# Fitting a nanobody to a LytTr domain

How can a binder's loops grip a surface where greasy side chains lie beside charged ones and exposed backbone? Burying nonpolar atoms is favorable, but polar groups that lose their water need new partners. This site on a LytTr DNA-binding domain-containing protein from Arcicella poses that problem. Every structure and every verdict on binding here comes from computation, not measurement.

Target sequence: MNLQPLRPAPFGNFTVKVINLLGKKYLLVPDQAKMRRVLLKDIVRLEGVRNYTLIHLTNGEVMISSRTLKVYDYVLEGADFLRIHKAHLINMKCLHRYEAEGMFAVMQNKDKISISRRKRKDFQDRIAIK

Starting nanobody: QVQLQESGGGLVQAGGSLRLSCAASGRNLNIYTIGWFRQAPGKEREFVAAIALFDGATKYVDSVKGRFTISRDNSKNTVYLEMNSLKPEDTAVYYCGAQTIRPSLYLPPSEIDYWGQGTQVTVSS

Predicted starting complex, target first:
Amino acid sequence: MNLQPLRPAPFGNFTVKVINLLGKKYLLVPDQAKMRRVLLKDIVRLEGVRNYTLIHLTNGEVMISSRTLKVYDYVLEGADFLRIHKAHLINMKCLHRYEAEGMFAVMQNKDKISISRRKRKDFQDRIAIK
Amino acid sequence: QVQLQESGGGLVQAGGSLRLSCAASGRNLNIYTIGWFRQAPGKEREFVAAIALFDGATKYVDSVKGRFTISRDNSKNTVYLEMNSLKPEDTAVYYCGAQTIRPSLYLPPSEIDYWGQGTQVTVSS
Repeated sequence: MNLQPLRPAPFGNFTVKVINLLGKKYLLVPDQAKMRRVLLKDIVRLEGVRNYTLIHLTNGEVMISSRTLKVYDYVLEGADFLRIHKAHLINMKCLHRYEAEGMFAVMQNKDKISISRRKRKDFQDRIAIK
Repeated sequence: QVQLQESGGGLVQAGGSLRLSCAASGRNLNIYTIGWFRQAPGKEREFVAAIALFDGATKYVDSVKGRFTISRDNSKNTVYLEMNSLKPEDTAVYYCGAQTIRPSLYLPPSEIDYWGQGTQVTVSS
């Protein structure tokens, strides 16, 4: 069974986007000189450092992208990712628990991610929804 | 998680050249900045040069600019320090160190997560 190949676009071939292939959602990310499809469910969190974004995957791999975290924040809008800090965008489906005393989101890979004061209430409201 | 091994040190005459190698192994190497540092007897370890493995961005201390070149070979995860026009004041133990990518390419020695064992460089006059 062949997956449907991505079609080239005149300008947007290297643009970060979410695509839907065979019922699964992927983040399409430039990886050096080529595009890589990354299942959304395999992304634990994204982290901004300088002008880069680190993409932390469930298998322990960390991808690095030359796009800023703001780009990914925009692209992943509506995909159950939440900006909890100026440097952190987490996949809510990969959240393990909230540590209220230290204001950390603890991810399934055991990463502890600081929640900024500005994002505290929005985060608390999101984890209260069932 | 990251292991670093230096090689290429030795004795060289003033004005000569050496190339140091730092072989890196471990997970997620591409998110690291690798730096070269040096420590002369009785002195503190000081920053020499760094290269970010992802994009190849470099930084040098002023005293080596134009004489030293830091580079990388991503297929082998090796970082090189090409040292030209060597002076007796370059005599030191040279270390490579690794730290995850930071806003600045200057790496204070106190913030380095992983160190190599060092390689001696001696420049005779």

Numbering runs sequentially along each chain, not by an antibody scheme. CDR1, CDR2 and CDR3 are the nanobody's binding loops. Each mutant is compared with the parent sequence, meaning the best design so far.

## R27->K/A52->D

Binder R27 in CDR1 hydrogen-bonds to the backbone of target N59 and rests on G60, while A52 in CDR2 grazes target R50. What does R27->K/A52->D do to target engagement?

Result: Engagement is predicted to be much weaker. No reliable pose emerges, so contacts cannot explain the loss.

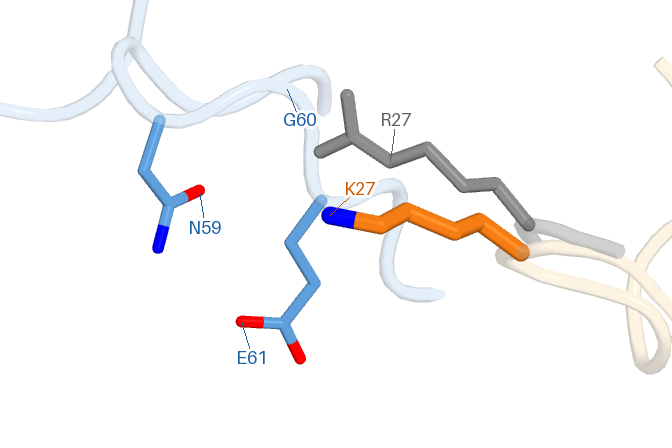
R27->K, overlaid on the parent pose near target N59, G60 and E61, with the old side chain gray, the new one orange and target residues blue. Throughout, dashed lines are the polar contacts of just the one model drawn; the text counts only contacts that most of the models share.

## P103->W/L105->D

Binder P103 and L105, both in CDR3, only brush target R50. Should I expect P103->W/L105->D to leave binding intact, or change it?

Result: Expect a large change for the worse. The mutant cannot be placed with confidence, which suggests that adding an acid near an arginine does not guarantee a useful pairing.

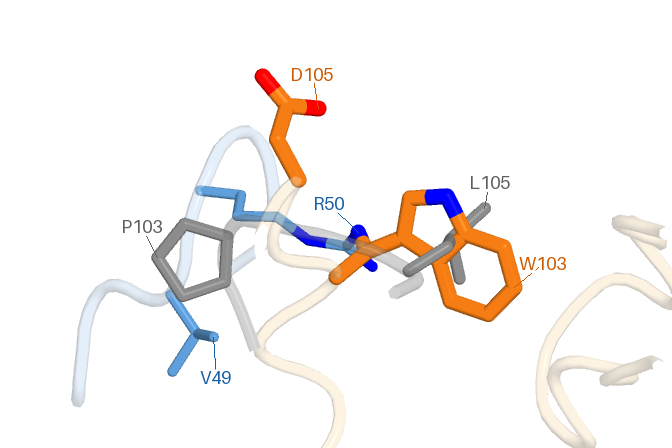
P103->W/L105->D beside target V49 and R50.

## I101->M/P103->K

In CDR3, I101 lies against target V49 and Y52, while P103 skims target V49 and R50. Does I101->M/P103->K weaken or strengthen the association?

Result: It strengthens the predicted association, and this mutant becomes the parent sequence. M101 contacts target V49 and R50, K103 stays peripheral, and binder I31 trades target L54 for I64. A flexible methionine or the removal of proline's constraint may help the loop settle, but their effects cannot be separated.

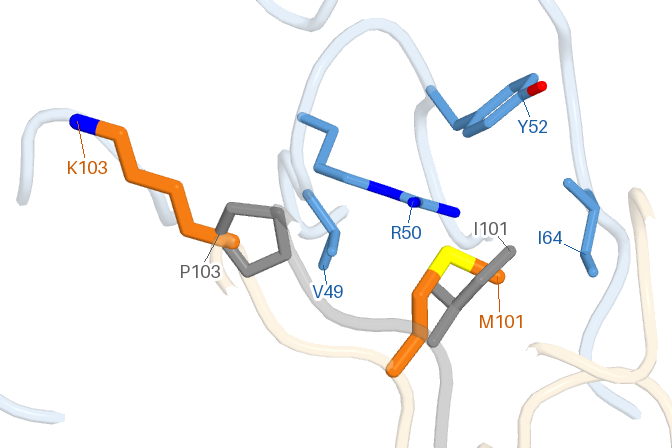
I101->M/P103->K with target V49, R50, Y52 and I64.

## N30->R/A52->L

N30 in CDR1 scarcely reaches target I64, and binder A52 is similarly loose against target R50. What follows for engagement from N30->R/A52->L?

Result: Much stronger engagement is predicted, and both substitutions join the parent sequence. R30 now leans on target I64, and L52 on target R50. Binder M101 adds target Y52 and L54, and the K103 backbone hydrogen-bonds to R50, although binder D55 loses its salt bridge to that arginine. The longer side chains probably fill gaps together, with arginine's hydrocarbon stem serving as a packing surface.

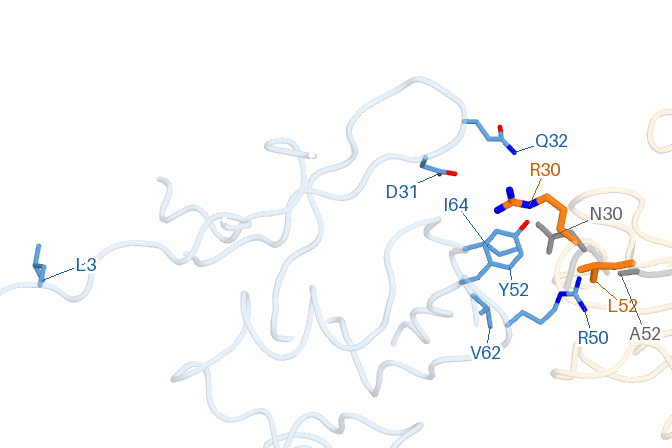
N30->R/A52->L among target R50, Y52, V62 and I64.

## L52->S/R102->F

Binder L52 covers target R50, while R102 in CDR3 lightly touches target V49 and R50. Should binding come through L52->S/R102->F unchanged?

Result: No, predicted binding is far worse, with no trustworthy pose. Serine may be too small to replace leucine's packing, though the phenylalanine could also be responsible.

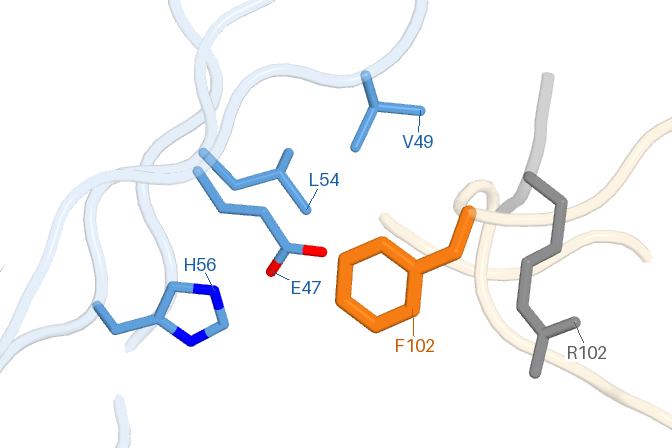
R102->F near target E47, V49, L54 and H56.

## M101->L/R102->I

Binder M101 spans target V49, R50, Y52 and L54, whereas R102 makes only glancing contact. Is the association stronger or weaker with M101->L/R102->I?

Result: It is modelled as far weaker. L101 merely grazes target L54, while I102 settles on V49 and L54. Binder L52 moves from target R50 to Y52, and R30 loses its packing on target I64. The new hydrophobic neighbor may compete for the patch that methionine occupied.

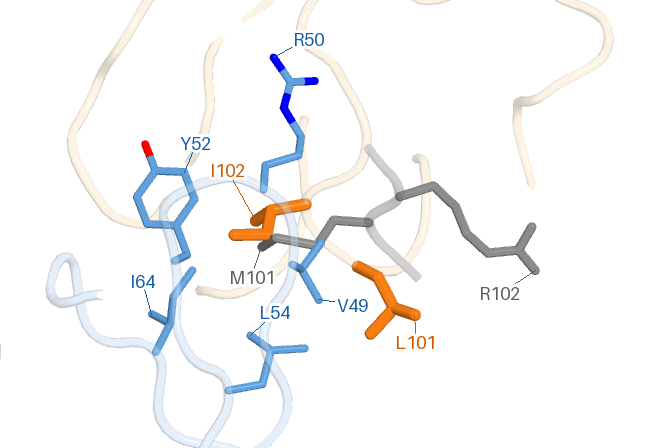
M101->L/R102->I with target V49, R50, Y52 and L54.

## I31->L/D55->V

I31 in CDR1 sits against target V62 and I64, and D55 in CDR2 hydrogen-bonds to target Y52. How would you expect I31->L/D55->V to affect engagement?

Result: Computed engagement falls sharply. L31 shifts to target L54, which binder R102 also contacts, and V55 touches Y52 without the hydrogen bond. Binder R30 and L52 lose their packing, and K103 its backbone bond. Altered branching and a lost polar partner may together unsettle all three loops.

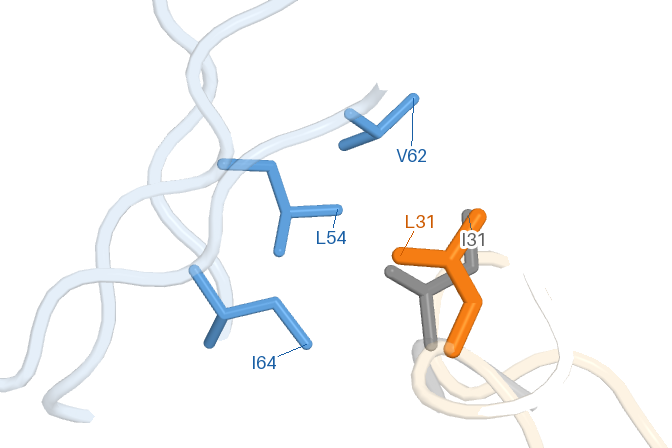
I31->L beside target L54, V62 and I64.

## R30->P/L105->F

In the parent sequence, R30 rests on target I64 and L105 on target R50. Should I expect R30->P/L105->F to preserve binding or alter it?

Result: Expect it to alter binding, much for the worse. Both new residues only skim those partners, and binder L52 exchanges target R50 for Y52. M101 gains a backbone hydrogen bond to R50, but binder R102 approaches target R45. Lost packing and charge repulsion plausibly outweigh the new bond.

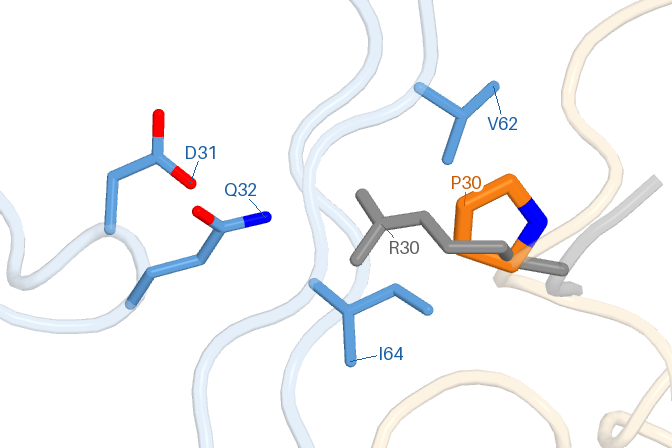
R30->P near target D31, Q32, V62 and I64.

## N28->T/K103->P

N28 in CDR1 hydrogen-bonds to the backbone of target G60 and V62 and lies against E61 and V62. Binder K103 bonds through its backbone to target R50. Does N28->T/K103->P loosen or tighten the association?

Result: It greatly loosens the predicted association, leaving no dependable pose. Threonine lacks asparagine's amide and proline lacks a backbone NH, so hydrogen bonding could suffer at either position.

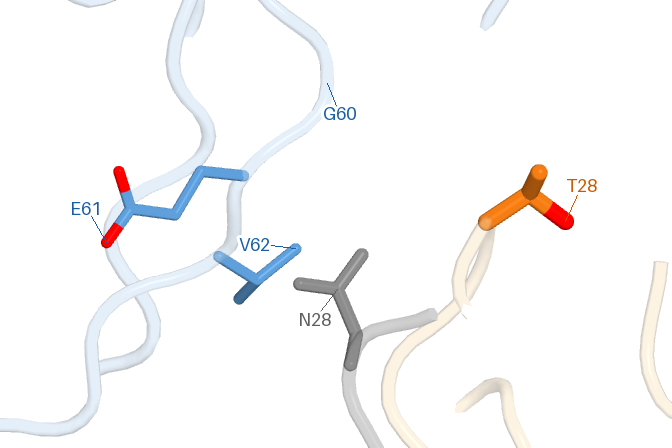
N28->T, overlaid on the parent pose beside target G60, E61 and V62.

## R30->T/R102->H

Binder R30 contacts target I64, while R102 brushes target V49 and R50. What consequence does R30->T/R102->H have for engagement?

Result: The prediction is much weaker engagement. T30 hardly reaches I64, and H102 remains marginal. Binder N28 loses its packing on target E61, and K103 nears the similarly positive target K86. Shorter reach at position 30 and this repulsion may both contribute.

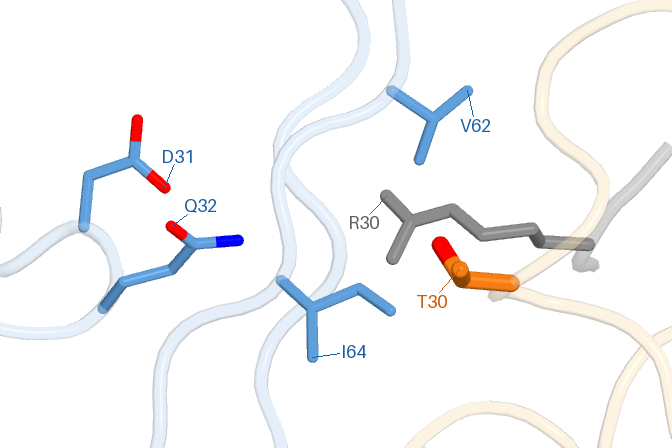
R30->T with target D31, Q32, V62 and I64.

## N28->Y/M101->I

Binder N28 bonds to the target backbone at G60 and V62, and M101 covers target V49, R50, Y52 and L54. Would N28->Y/M101->I leave binding as it is?

Result: No, modelled binding becomes far worse. I101 keeps methionine's partners, but Y28 lies on target G60 and E61 without the hydrogen bonds, and binder R27 loses its bond to N59. Binder L52 slides from target R50 to Y52, while R30 and F54 pick up target Q32 and S66, respectively. The lost backbone bonds seem the likelier cause, though neither substitution is tested alone.

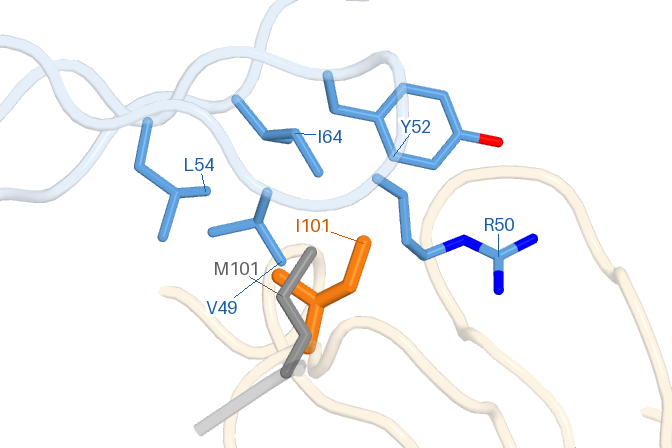
M101->I among target V49, R50, Y52 and L54.

## D55->W/L105->T

Binder D55 hydrogen-bonds to target Y52, and L105 leans on target R50. Does D55->W/L105->T strengthen or weaken the association?

Result: It weakens the computed association greatly. W55 contacts target P8, Y52 and I64, and T105 stays on R50, but the pose shifts. Binder L52, F54 and M101 lose packing on target R50, Y52 and V49, respectively. R30 gains a salt bridge with target E61 while nearing target R36. Tryptophan's bulk may win local contacts at its neighbors' expense.

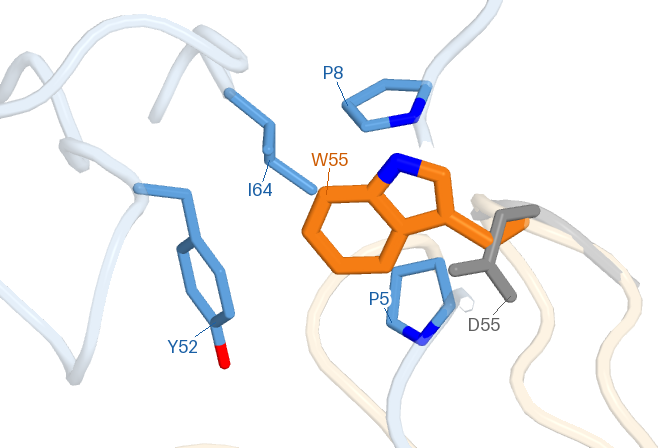
D55->W near target P5, P8, Y52 and I64, with the parent binder overlaid on the new pose.

## N28->G/R30->G

Binder N28 holds the backbone of target G60 and V62, and R30 lies along target I64. What do you predict for engagement with N28->G/R30->G?

Result: Weaker engagement is predicted. G28 makes no lasting contact, G30 only grazes I64, and binder R27 loses its bond to target N59. Removing both side chains probably leaves CDR1 less anchored and more mobile.

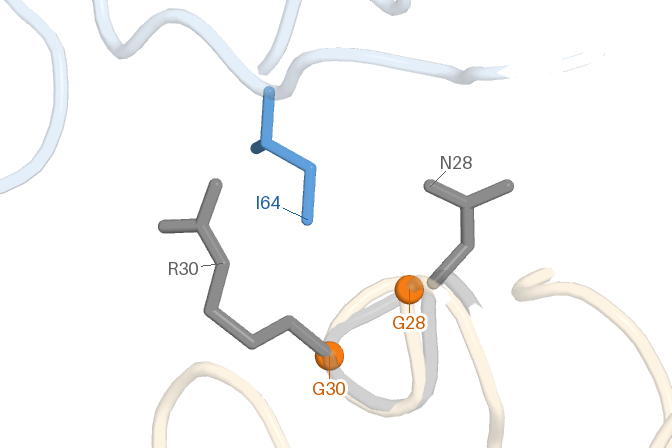
N28->G/R30->G near target I64, with the parent binder overlaid on the new pose.

## I31->Y/D55->A

Binder I31 nestles against target V62 and I64, while D55 bonds to target Y52. Should I expect I31->Y/D55->A to change binding?

Result: Yes, expect much worse binding. No convincing pose is found. Tyrosine may crowd the aliphatic patch, and alanine's side chain cannot hydrogen-bond, but both explanations remain conjecture.

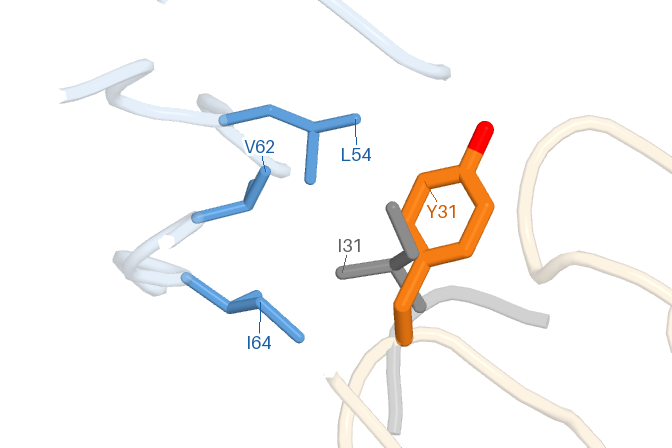
I31->Y beside target L54, V62 and I64.

## M101->P/L105->M

Binder M101 reaches target V49, R50, Y52 and L54, and L105 also contacts R50. Does M101->P/L105->M make for a weaker or stronger association?

Result: The predicted association is far weaker. In a shifted pose, P101 retains only target L54, and M105 hardly meets R50. Binder R30 swaps target I64 for Q32, L52 comes off R50, and F54 gains target S66. Proline's short, rigid ring probably cannot span the patch, although M105 may share the blame.

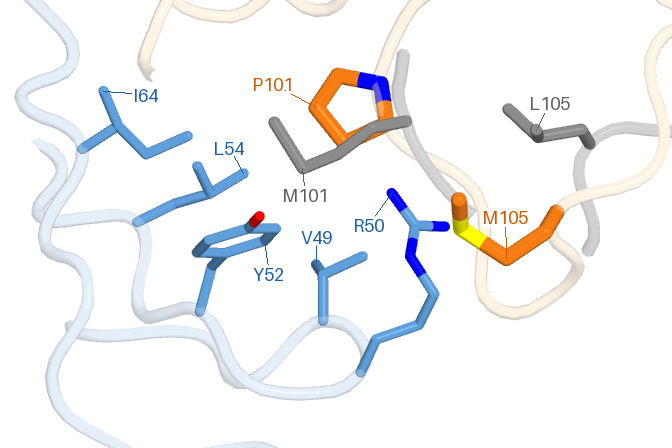
M101->P/L105->M with target V49, R50, Y52 and L54.

## What does this target want from a binder?

The best design carries N30->R/A52->L/I101->M/P103->K and is predicted to bind far better than the starting nanobody.

Final sequence: QVQLQESGGGLVQAGGSLRLSCAASGRNLRIYTIGWFRQAPGKEREFVAAILLFDGATKYVDSVKGRFTISRDNSKNTVYLEMNSLKPEDTAVYYCGAQTMRKSLYLPPSEIDYWGQGTQVTVSS

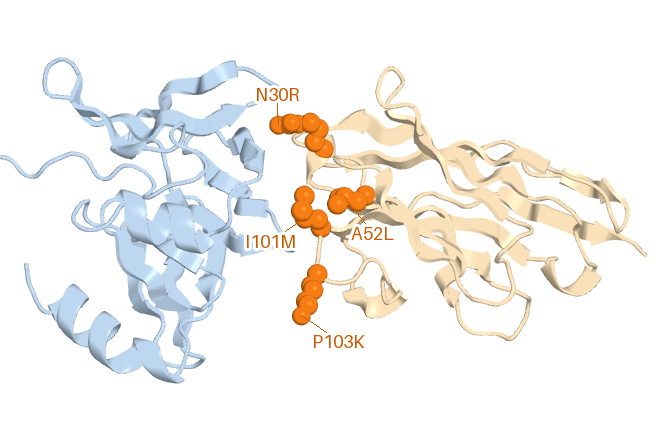
The final complex, with the target pale blue, the binder pale orange and side chains that differ from the start as orange spheres.

Because substitutions come in pairs, preferences at single positions are inferences. In CDR1, the predictions favor side chains that hydrogen-bond to the target backbone: R27 to N59, and N28 to G60 and V62. They also favor a long side chain at binder position 30 against target I64, and isoleucine at 31 against V62 and I64.

In CDR2, they favor leucine at 52 against target R50, aromatic F54 on target Y52 and I64, and a small hydrogen-bond acceptor at 55 for Y52. In CDR3, they favor hydrophobic M101 across target V49, R50, Y52 and L54, with binder L105 and the backbone of K103 also holding R50.

The predictions argue against giving up the hydrogen bonds of binder N28 or D55, shortening residue 30 or 52, placing large rings at 28, 31 or 55, or putting proline at 30, 101 or 103. Even lightly engaged R102 deserves caution, since every mutant replacing it fares far worse. A new contact appears to help only when the surrounding loops keep most of theirs.